Reading a nanobody interface on a bacterial PIN domain, one mutant at a time

The surface in question was a mostly greasy patch on a PIN domain-containing protein from an unclassified Massilia bacterium. Helices supplied most of it, loops and a strand edge supplied the rest, and a few acidic side chains sat among the small and oily ones. PIN domains are a widespread fold, often found in enzymes that cut RNA. The binder was a nanobody, a single antibody domain of 115 residues. Its structures and its binding outcomes alike were computed, not measured, and any of them could be mistaken.

Target sequence: MGLILFDTCILIDAGHGLAEALGELAYYPSADWAISSITWIEMIVGAQAGEEEETVRFLQTFQILELDQAIAAEAAAVRRHSVRSTPKIALADAIILATAKVHGLTFITRNTRDFKGKNVRIPYELRPSTTFSAVNIAPPP
Starting nanobody sequence: EVQLVESGGGLVQTGDSLRLSCAASGSISSKYDNAWFRQAPGKQRELVARVDNDGSTFYADFAKVRFTISRDTAKQTVYLQMSSLRPEDTAVYYCAVLEPFSVYWGQGTQVTVSS

Modelled complex:
């Protein structure tokens, strides 16, 4: 079983129909798709009126990995070690990264600032001037 | 719901050009994007090009000089014009319709480029 943990930004891009995000998801069997419960919260909070049912239906295709004490301990370590970063890693991001670390998962994100490591895959980046202009497309995994 | 049919593939020689077509039928959201992906033997599917709902285009590095994506929204048809083909372009080419949270794939059309 090789669960893949997807960061919130990838799911947001998928919600916009971005080919790079949808293509990244399609590289993996949907049975292997996982998110943190933090990502579930973020997606629901961001859903616009009339989008909530579709968003929930999409999220139900993922295995949701809950915050437990082991993940909380790792998140605290991650956030403490980021003290020299400007800005330091947000608590939500620390929890998501800790979820990947505790479960030993590949973590898919476009956030190059906060997330580094051999188990972090950056499948694409978006140009600052447009949200639909992907750059630095990584080869398929 | 959405059905995609690719056509235009075949066996060609290095340096040749080829135009792929993909016709979509069925109900499509008022906002959708199109893309072409390809999968070479023993490799994973990779993005070739996409055209967004507003007409903006994006190309993978290997494609940006030699390939052109276009679409005719009235016909719900997307095209991939491929020129200066090389053996490494040999792959099954898949078209895609991209909607919020969803991708619909065609069945693929084989392109084989002989040396």
């Amino acid at each position: 079983m090789g669960l893949i943990l997807f960061d919130t930004c990838i799911l947001i891009d998928a919600g916009h129909g971005l080919a790079e995000a949808l293509g990244e998801l399609a590289y993996y069997p949907s049975a292997d798709w996982a998110i943190s419960s933090i990502t579930w919260i973020e997606m629901i909070v961001g859903a616009q009126a009339g989008e909530e049912e579709e968003t929930v239906r999409f999220l139900q295709t993922f295995q949701i990995l809950e915050l437990d004490q082991a993940i909380a301990a790792e998140a605290a370590a991650v956030r403490r070690h980021s003290v020299r970063s400007t800005p330091k890693i947000a608590l939500a991001d620390a929890i998501i990264l800790a979820t990947a670390k505790v479960h030993g998962l590949t973590f898919i994100t476009r956030n190059t600032r906060d997330f580094k490591g051999k188990n972090v895959r950056i499948p694409y980046e978006l140009r600052p001037s447009t949200t639909f202009s992907a750059v630095n497309i990584a080869p398929p995994p | 719901e959405v059905q995609l049919v690719e056509s235009g593939g075949g066996l060609v020689q290095t340096g040749d050009s080829l135009r792929l077509s993909c016709a979509a039928s069925g109900s499509i959201s008022s906002k959708y994007d199109n893309a072409w992906f390809r999968q070479a033997p023993g490799k994973q599917r990779e993005l070739v090009a996409r055209v967004d709902n507003d007409g903006s285009t994006f190309y993978a590095d290997f494609a940006k000089v030699r390939f052109t994506i276009s679409r005719d929204t009235a016909k719900q048809t997307v095209y991939l014009q491929m020129s200066s083909l090389r053996p490494e372009d040999t792959a099954v080419y898949y078209c895609a319709v991209l909607e919020p949270f969803s991708v619909y794939w065609g069945q693929g059309t084989q392109v084989t480029v002989s040396s």

Residues are numbered sequentially along each chain, so the nanobody numbers do not follow an antibody scheme. On the target, helix residues Ala14, Gly15, Ala19, Glu20, Leu22 and Gly23 lay near the center, with Met43, Glu54, Thr55 and Phe58 on one side and Thr131, Phe132, Ala134, Ile137 and Pro140 on the other. In the starting nanobody, Phe101 in the third binding loop filled the pocket between target Ala14, Met43 and Phe58. Leu98 and Val103 of the same loop lay against target Leu22. Arg50, in the second loop, paired with target Glu20, while Phe58 of the nanobody covered target Ala134 and Ile137. Framework residues Phe37, Gln44, Arg45 and Leu47 added contacts along the edge. This nanobody was the first template.

The first mutant combined Ala35Val + Arg50Tyr. Ala35 only grazed target Ala19. Arg50 rested on Ala19 and Glu20, formed a salt bridge with Glu20, and hydrogen-bonded through its side chain to the backbone of Phe132. The mutant was a far poorer predicted binder, and the template stayed. The modelling could not settle on a way for it to dock. Tyrosine carries no positive charge to answer Glu20, which may have contributed, though the valine could also have mattered.

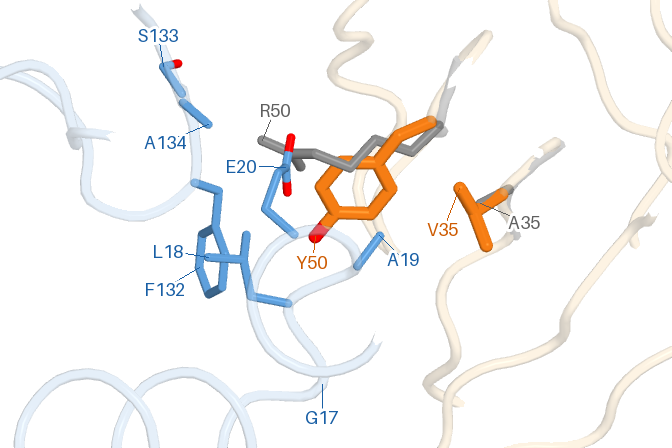
Close-up of Arg50Tyr and Ala35Val laid onto the template's pose, with the old side chains gray, the new ones orange, and target residues including Ala19, Glu20 and Phe132 blue. In every panel, a dashed line is a polar contact in that particular model; the text goes by what most predictions agree on, which may be fewer bonds.

The next mutant paired Arg50Asp + Val103Ile. It replaced the same arginine, and also Val103, which lay against target Leu22. The calculation strongly disfavored it, so the template was kept. Again no trustworthy docked arrangement emerged. An aspartate facing Glu20 swaps attraction for repulsion, a plausible cause, but the pair was not separated.

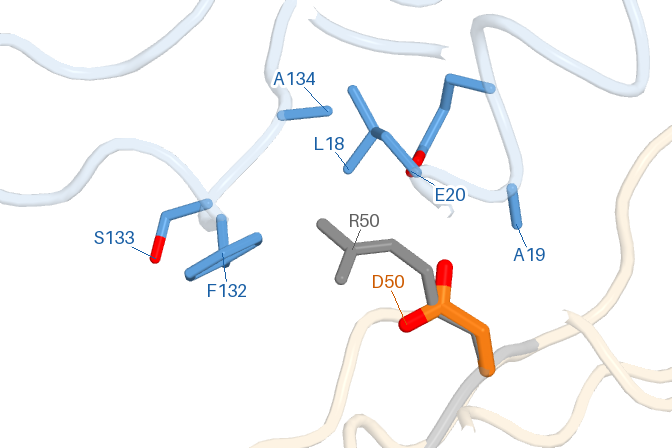
Close-up of Arg50Asp laid onto the template's pose, near target Ala19, Glu20 and Phe132.

Arg50Phe + Leu98Gln came next. Besides the arginine, this mutant changed Leu98, which was buried against target Ala19 and Leu22. The modelled interface deteriorated badly, and the template did not change. Neither new side chain could be placed with confidence. Glutamine is a polar replacement in a greasy spot, and phenylalanine cannot form the salt bridge; either could have hurt.

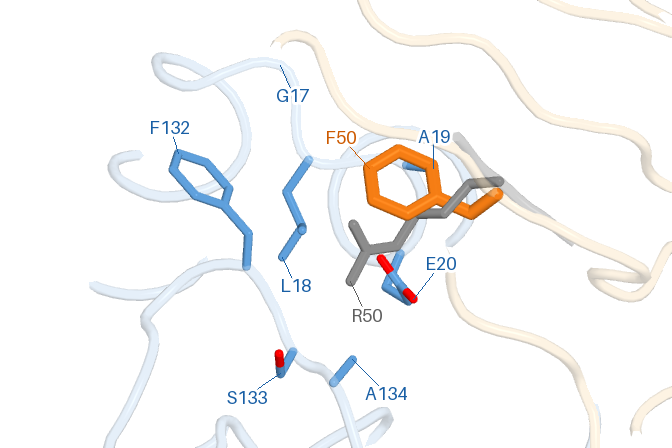
Close-up of Arg50Phe laid onto the template's pose, near target Ala19, Glu20 and Phe132.

A further mutant joined Asp33Asn + Arg50Asp. Asp33, in the first loop, only just reached target Gly17, and Arg50 still had its salt bridge to Glu20. This mutant was a better predicted binder and became the template, carrying both swaps forward. The side chain of Asn33 now hydrogen-bonded to the backbone of Gly17, and Leu47 gained contact with Ala19. Against that, Asp50 sat close to the like-charged Glu20, and Phe58 let go of Ile137. The new hydrogen bond may have helped pay for the lost salt bridge, but the contacts do not fully explain the gain.

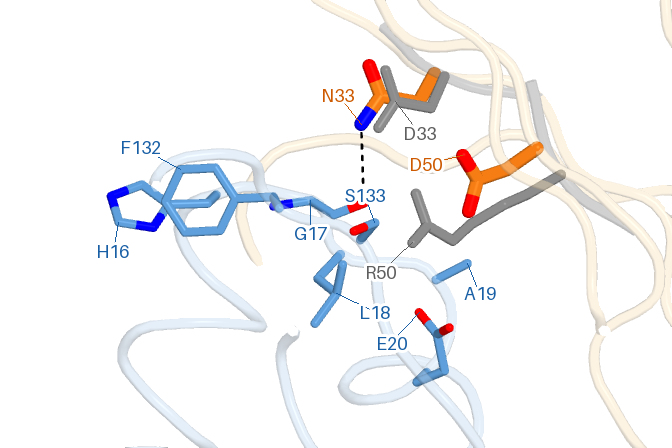
Close-up of Arg50Asp and Asp33Asn, with target His16, Gly17, Ala19 and Glu20 among the residues drawn.

Ser29Pro + Phe58Ala followed. Ser29 had no steady contact with the target, whereas Phe58 of the nanobody lay over target Ser133 and Ala134. The calculation favored this mutant by a large margin, and it took over as the template with both swaps in place. Ala58 still touched Ala134. Nearby, Glu46 now met Pro140 and Leu47 met Ile137, although Phe37 and Leu47 gave up Ala19 and Trp105 gave up Ala26. Trimming the bulky ring may have let the framework settle against this edge of the target. Pro29 touched nothing steadily, and its share is unknown.

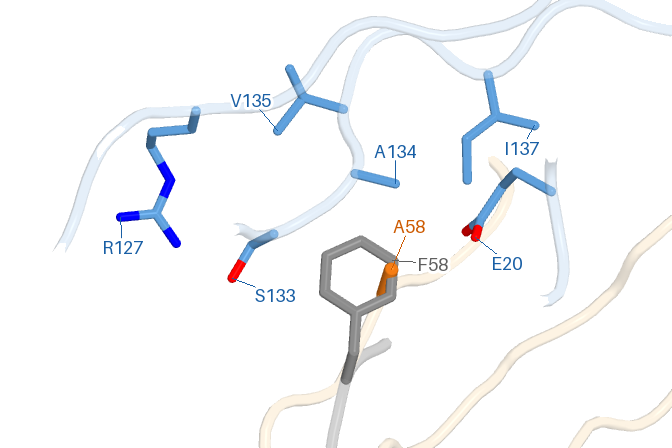
Close-up of Phe58Ala, with target Ser133, Ala134 and Ile137 among the residues drawn.

In the mutant Asn33Gln + Ser102Tyr, the swaps fell on Asn33, whose side chain now hydrogen-bonded to the backbone of target His16 and Gly17, and on Ser102, which came near Leu22 without really pressing on it. Together they were predicted to destabilize the complex severely, and the template stood. No docked position was reliable. Glutamine keeps the amide but is longer, and tyrosine is far bulkier than serine, so size is a reasonable suspect at either site.

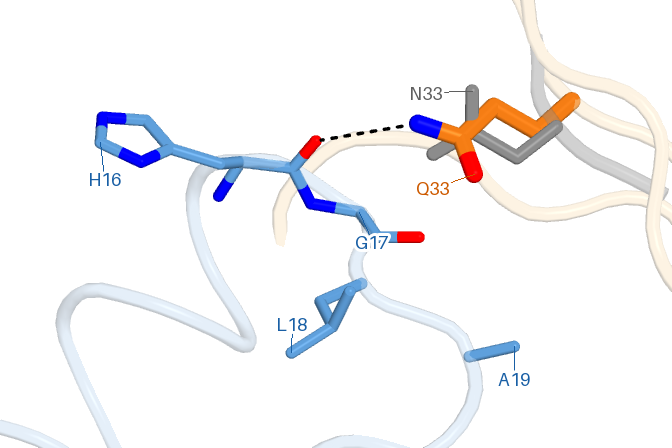
Close-up of Asn33Gln, with target His16, Gly17, Leu18 and Ala19 drawn.

Asn33Asp + Asp50Asn changed two neighbors. Asn33 held the same backbone hydrogen bonds, and Asp50 rested on target Ala19 with its charge close to Glu20. The result was a far poorer predicted binder, leaving the template as it was. Asp33 merely brushed Gly17, and Asn50 found no steady partner. Gln44 gained Tyr27 and Leu47 regained Ala19, but Glu46 lost Pro140 and Leu47 lost Ile137. Losing the hydrogen bonds at position 33 probably hurt; removing the like charge near Glu20 did not rescue the mutant.

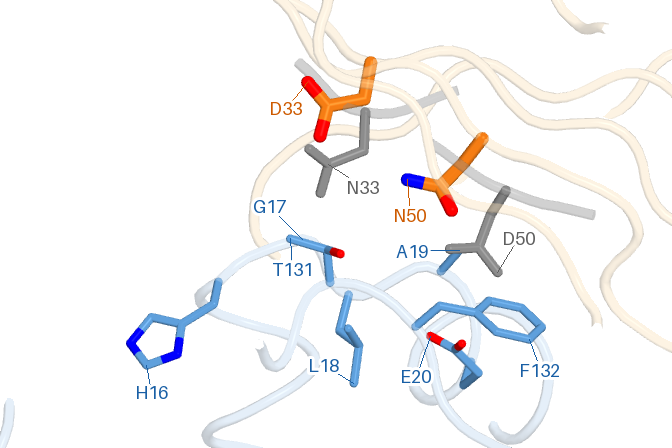
Close-up of Asp50Asn and Asn33Asp, with target His16, Gly17, Ala19 and Glu20 among the residues drawn.

Asp54Leu + Phe101Arg reached the heart of the interface. Asp54 had no steady contact. Phe101 shared a backbone-to-backbone hydrogen bond with target Ala14 and packed against Ala14, Gly15, Met43, Glu54, Thr55 and Phe58. The mutant was heavily disfavored by the calculation, and the template remained. Its docking could not be modelled with any certainty. A charged arginine suits a largely greasy pocket poorly, which is the likelier reason, though Leu54 was not tested apart from it.

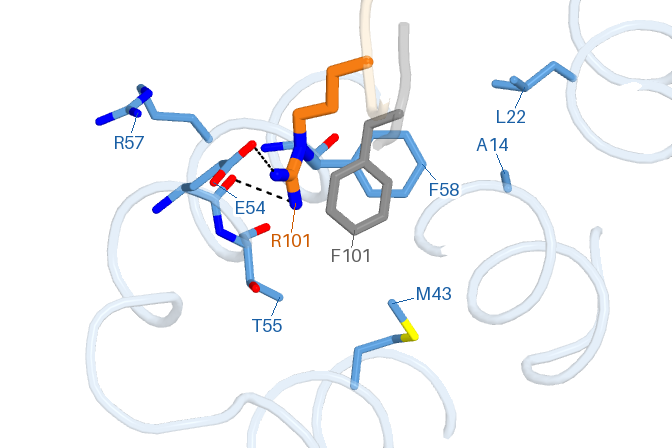
Close-up of Phe101Arg, with target Ala14, Met43, Glu54, Thr55 and Phe58 among the residues drawn.

The same pocket was revisited with Ala58Ile + Phe101Tyr. Ala58 touched target Ala134, and Phe101 had the contacts just described. This time the modelled interface deteriorated, though less drastically, and the template was retained. Ile58 touched both Ser133 and Ala134. Tyr101 kept the backbone hydrogen bond and most of its packing but lost Thr55, while Leu47 lost Ile137. Extra bulk at position 58 may have disturbed that framework contact, but the tyrosine could equally be to blame.

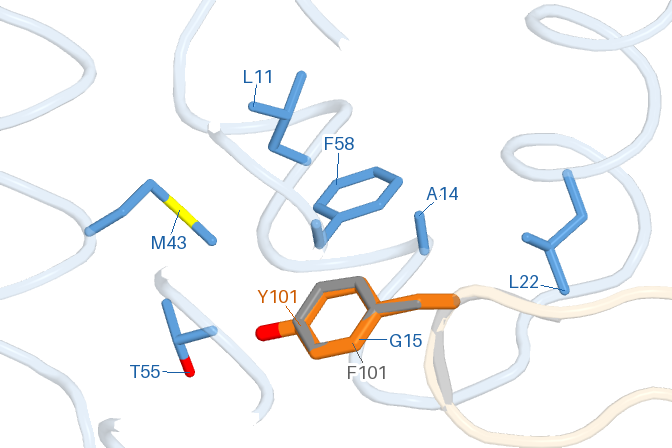
Close-up of Phe101Tyr, with target Ala14, Gly15, Met43, Thr55 and Phe58 among the residues drawn.

Asp50Lys + Phe101Arg placed a positive charge at each of two positions. Asp50 sat on target Ala19 near Glu20, and Phe101 filled its pocket. The outcome was a large predicted loss of binding, with no change of template. The modelling gave no dependable pose. Lysine could in principle attract Glu20, so the arginine in the greasy pocket is again the simpler suspect.

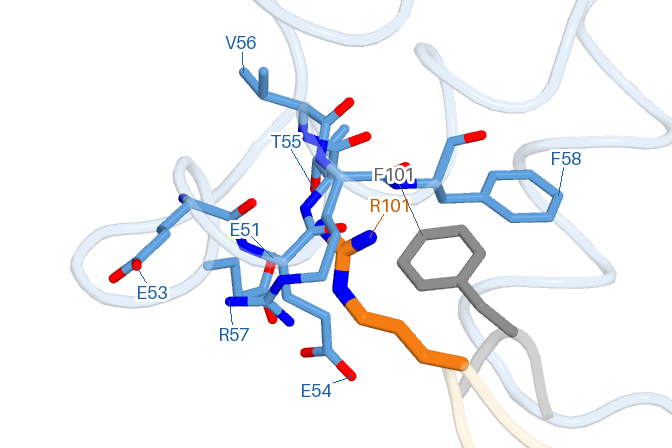
Close-up of Phe101Arg laid onto the template's pose, with target Glu54, Thr55 and Phe58 among the residues drawn.

Tyr59Leu + Leu98His was the next mutant. Tyr59 came within reach of target Ile137 without firm contact, and Leu98 packed on Ala19 and Leu22. It was predicted to destabilize the complex greatly, so the template carried on. Where the mutant would sit remained unclear. Histidine is more polar than leucine, a poor match for Ala19 and Leu22, though the loss of Tyr59 may have counted too.

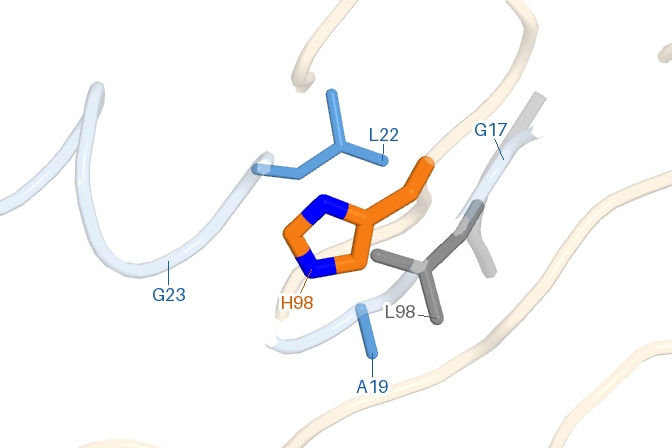
Close-up of Leu98His, with target Gly17, Ala19, Leu22 and Gly23 drawn.

Asp52Phe + Leu98Ile tested a gentler change at the same leucine. Asp52 had no steady contact, and Leu98 still lay on Ala19 and Leu22. Even so, this was a far poorer predicted binder, and the template was not replaced. No convincing complex was found. Isoleucine is as greasy as leucine, so polarity cannot be the reason at position 98; the contacts do not show whether its different shape or the new Phe52 was responsible.

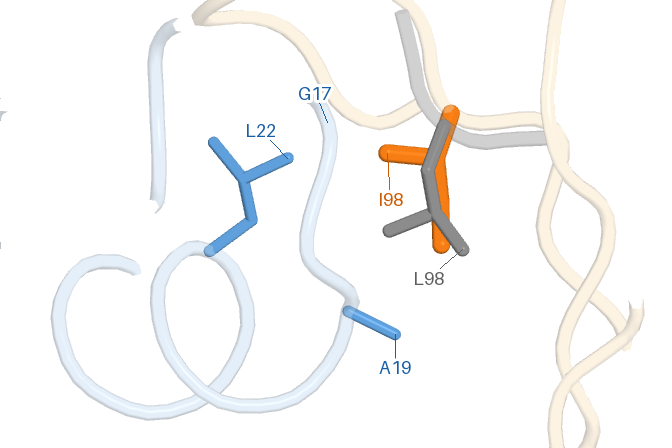
Close-up of Leu98Ile, with target Gly17, Ala19 and Leu22 drawn.

Ile28Leu + Val103Ile made two conservative swaps. Ile28 had no steady contact, and Val103 packed on target Leu22. The mutant was predicted to stabilize the complex, and it became the template with both swaps. Leu28 still touched nothing steadily, Ile103 stayed on Leu22, and Leu98 gained contact with Gly17. The slightly larger isoleucine may have filled the greasy space near Leu22 better. Val103Ile had also appeared in a failed pairing with Arg50Asp, but on a different template.

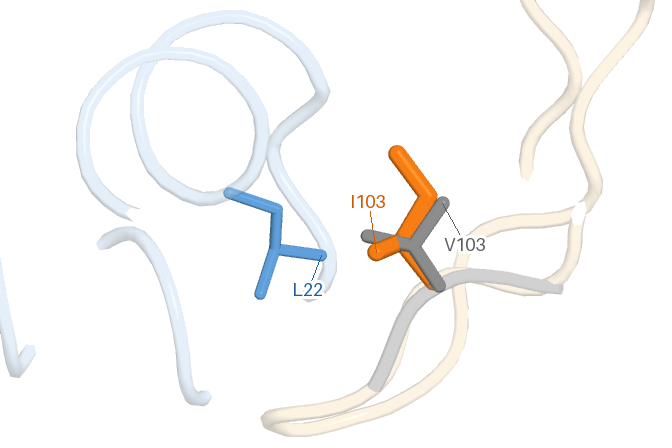
Close-up of Val103Ile, with target Leu22 drawn.

With Tyr59Ser + Phe101Leu, the swaps again involved Tyr59, close to target Ile137, and Phe101 in its pocket. The calculation disfavored the mutant strongly, and the template held. It yielded no settled pose. Leucine is greasy but smaller than phenylalanine and lacks its aromatic ring, so it may have filled the pocket poorly; the serine's part cannot be ruled out.

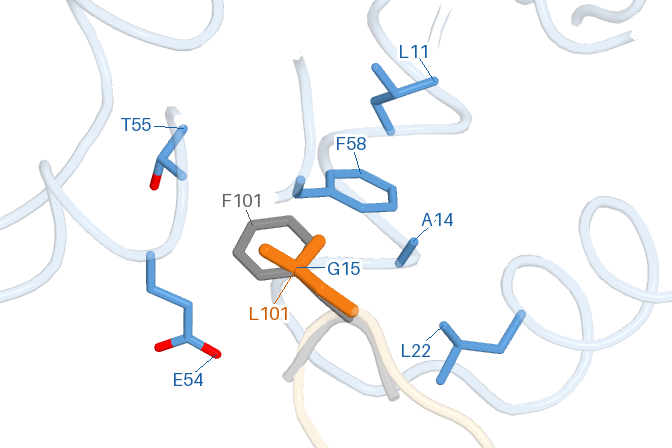
Close-up of Phe101Leu, with target Ala14, Gly15, Leu22, Glu54, Thr55 and Phe58 among the residues drawn.

Asp54Ser + Ser102Arg changed two residues at the rim. Asp54 now packed on target Thr131, and Ser102 hovered near Leu22. Predicted binding was essentially unchanged, and the template was kept. Ser54 touched Thr131 only lightly, Arg102 came no closer to Leu22 than the serine had, and Ser56 gained a hydrogen bond to Ser133. The small loss and small gain may have offset each other.

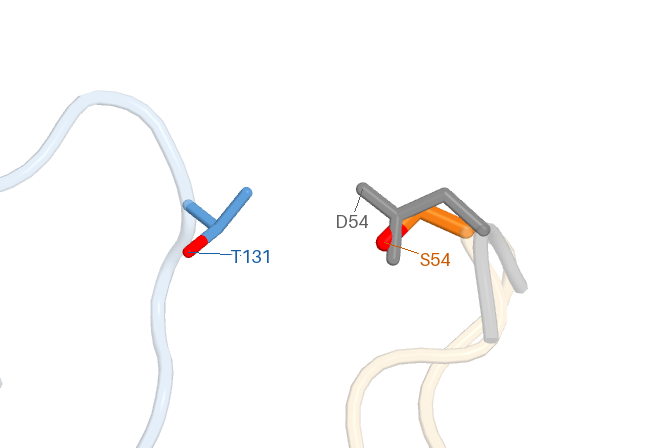
Close-up of Asp54Ser, with target Thr131 drawn.

The best design overall was therefore the mutant that brought in Ile28Leu + Val103Ile, on top of Asp33Asn, Arg50Asp, Ser29Pro and Phe58Ala. It was a far better predicted binder than the starting nanobody.

Best nanobody sequence: EVQLVESGGGLVQTGDSLRLSCAASGSLPSKYNNAWFRQAPGKQRELVADVDNDGSTAYADFAKVRFTISRDTAKQTVYLQMSSLRPEDTAVYYCAVLEPFSIYWGQGTQVTVSS

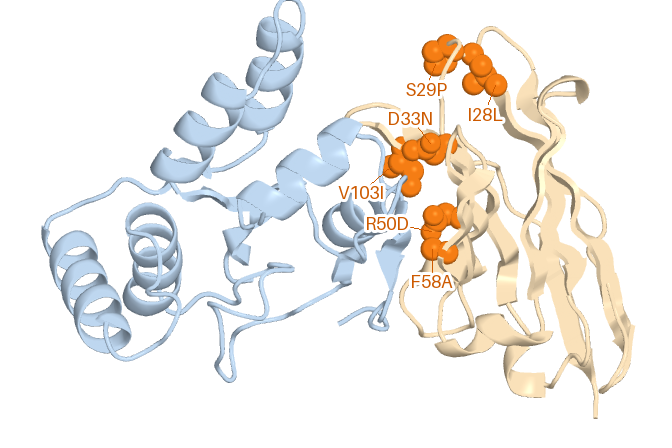
The whole complex of the best design, with the target pale blue, the nanobody pale orange, and the side chains that differ from the start shown as orange spheres.

What did this target want from a binder, as far as the predictions go? They favored a large aromatic side chain at position 101, in the pocket lined by target Ala14, Gly15, Met43, Glu54, Thr55 and Phe58. Arginine and leucine there accompanied large losses and tyrosine a smaller one, always alongside another swap. They also favored leucine at 98, against target Gly17, Ala19 and Leu22: glutamine, histidine and even isoleucine appeared only in failed mutants, again never alone. At 103, a branched greasy residue suited Leu22, with isoleucine in the best design.

At 33, the predictions favored asparagine, whose side chain could hydrogen-bond to the backbone of target Gly17; aspartate and the longer glutamine fared worse in their pairings. At 58, small alanine looked preferable to phenylalanine or isoleucine, perhaps because it left room for framework Leu47 to reach Ile137. Gln44 and Glu46 supported that edge at Pro140.

Position 50 remained the puzzle. Aspartate was part of the best design despite its like charge near target Glu20, yet it failed in an earlier pairing without Asn33, so its value may depend on its surroundings. Positions 54 and 102 tolerated Ser54 with Arg102 but offered no gain. The predictions advised against placing charge in the Phe101 pocket, polar groups at 98, or bulk at 58.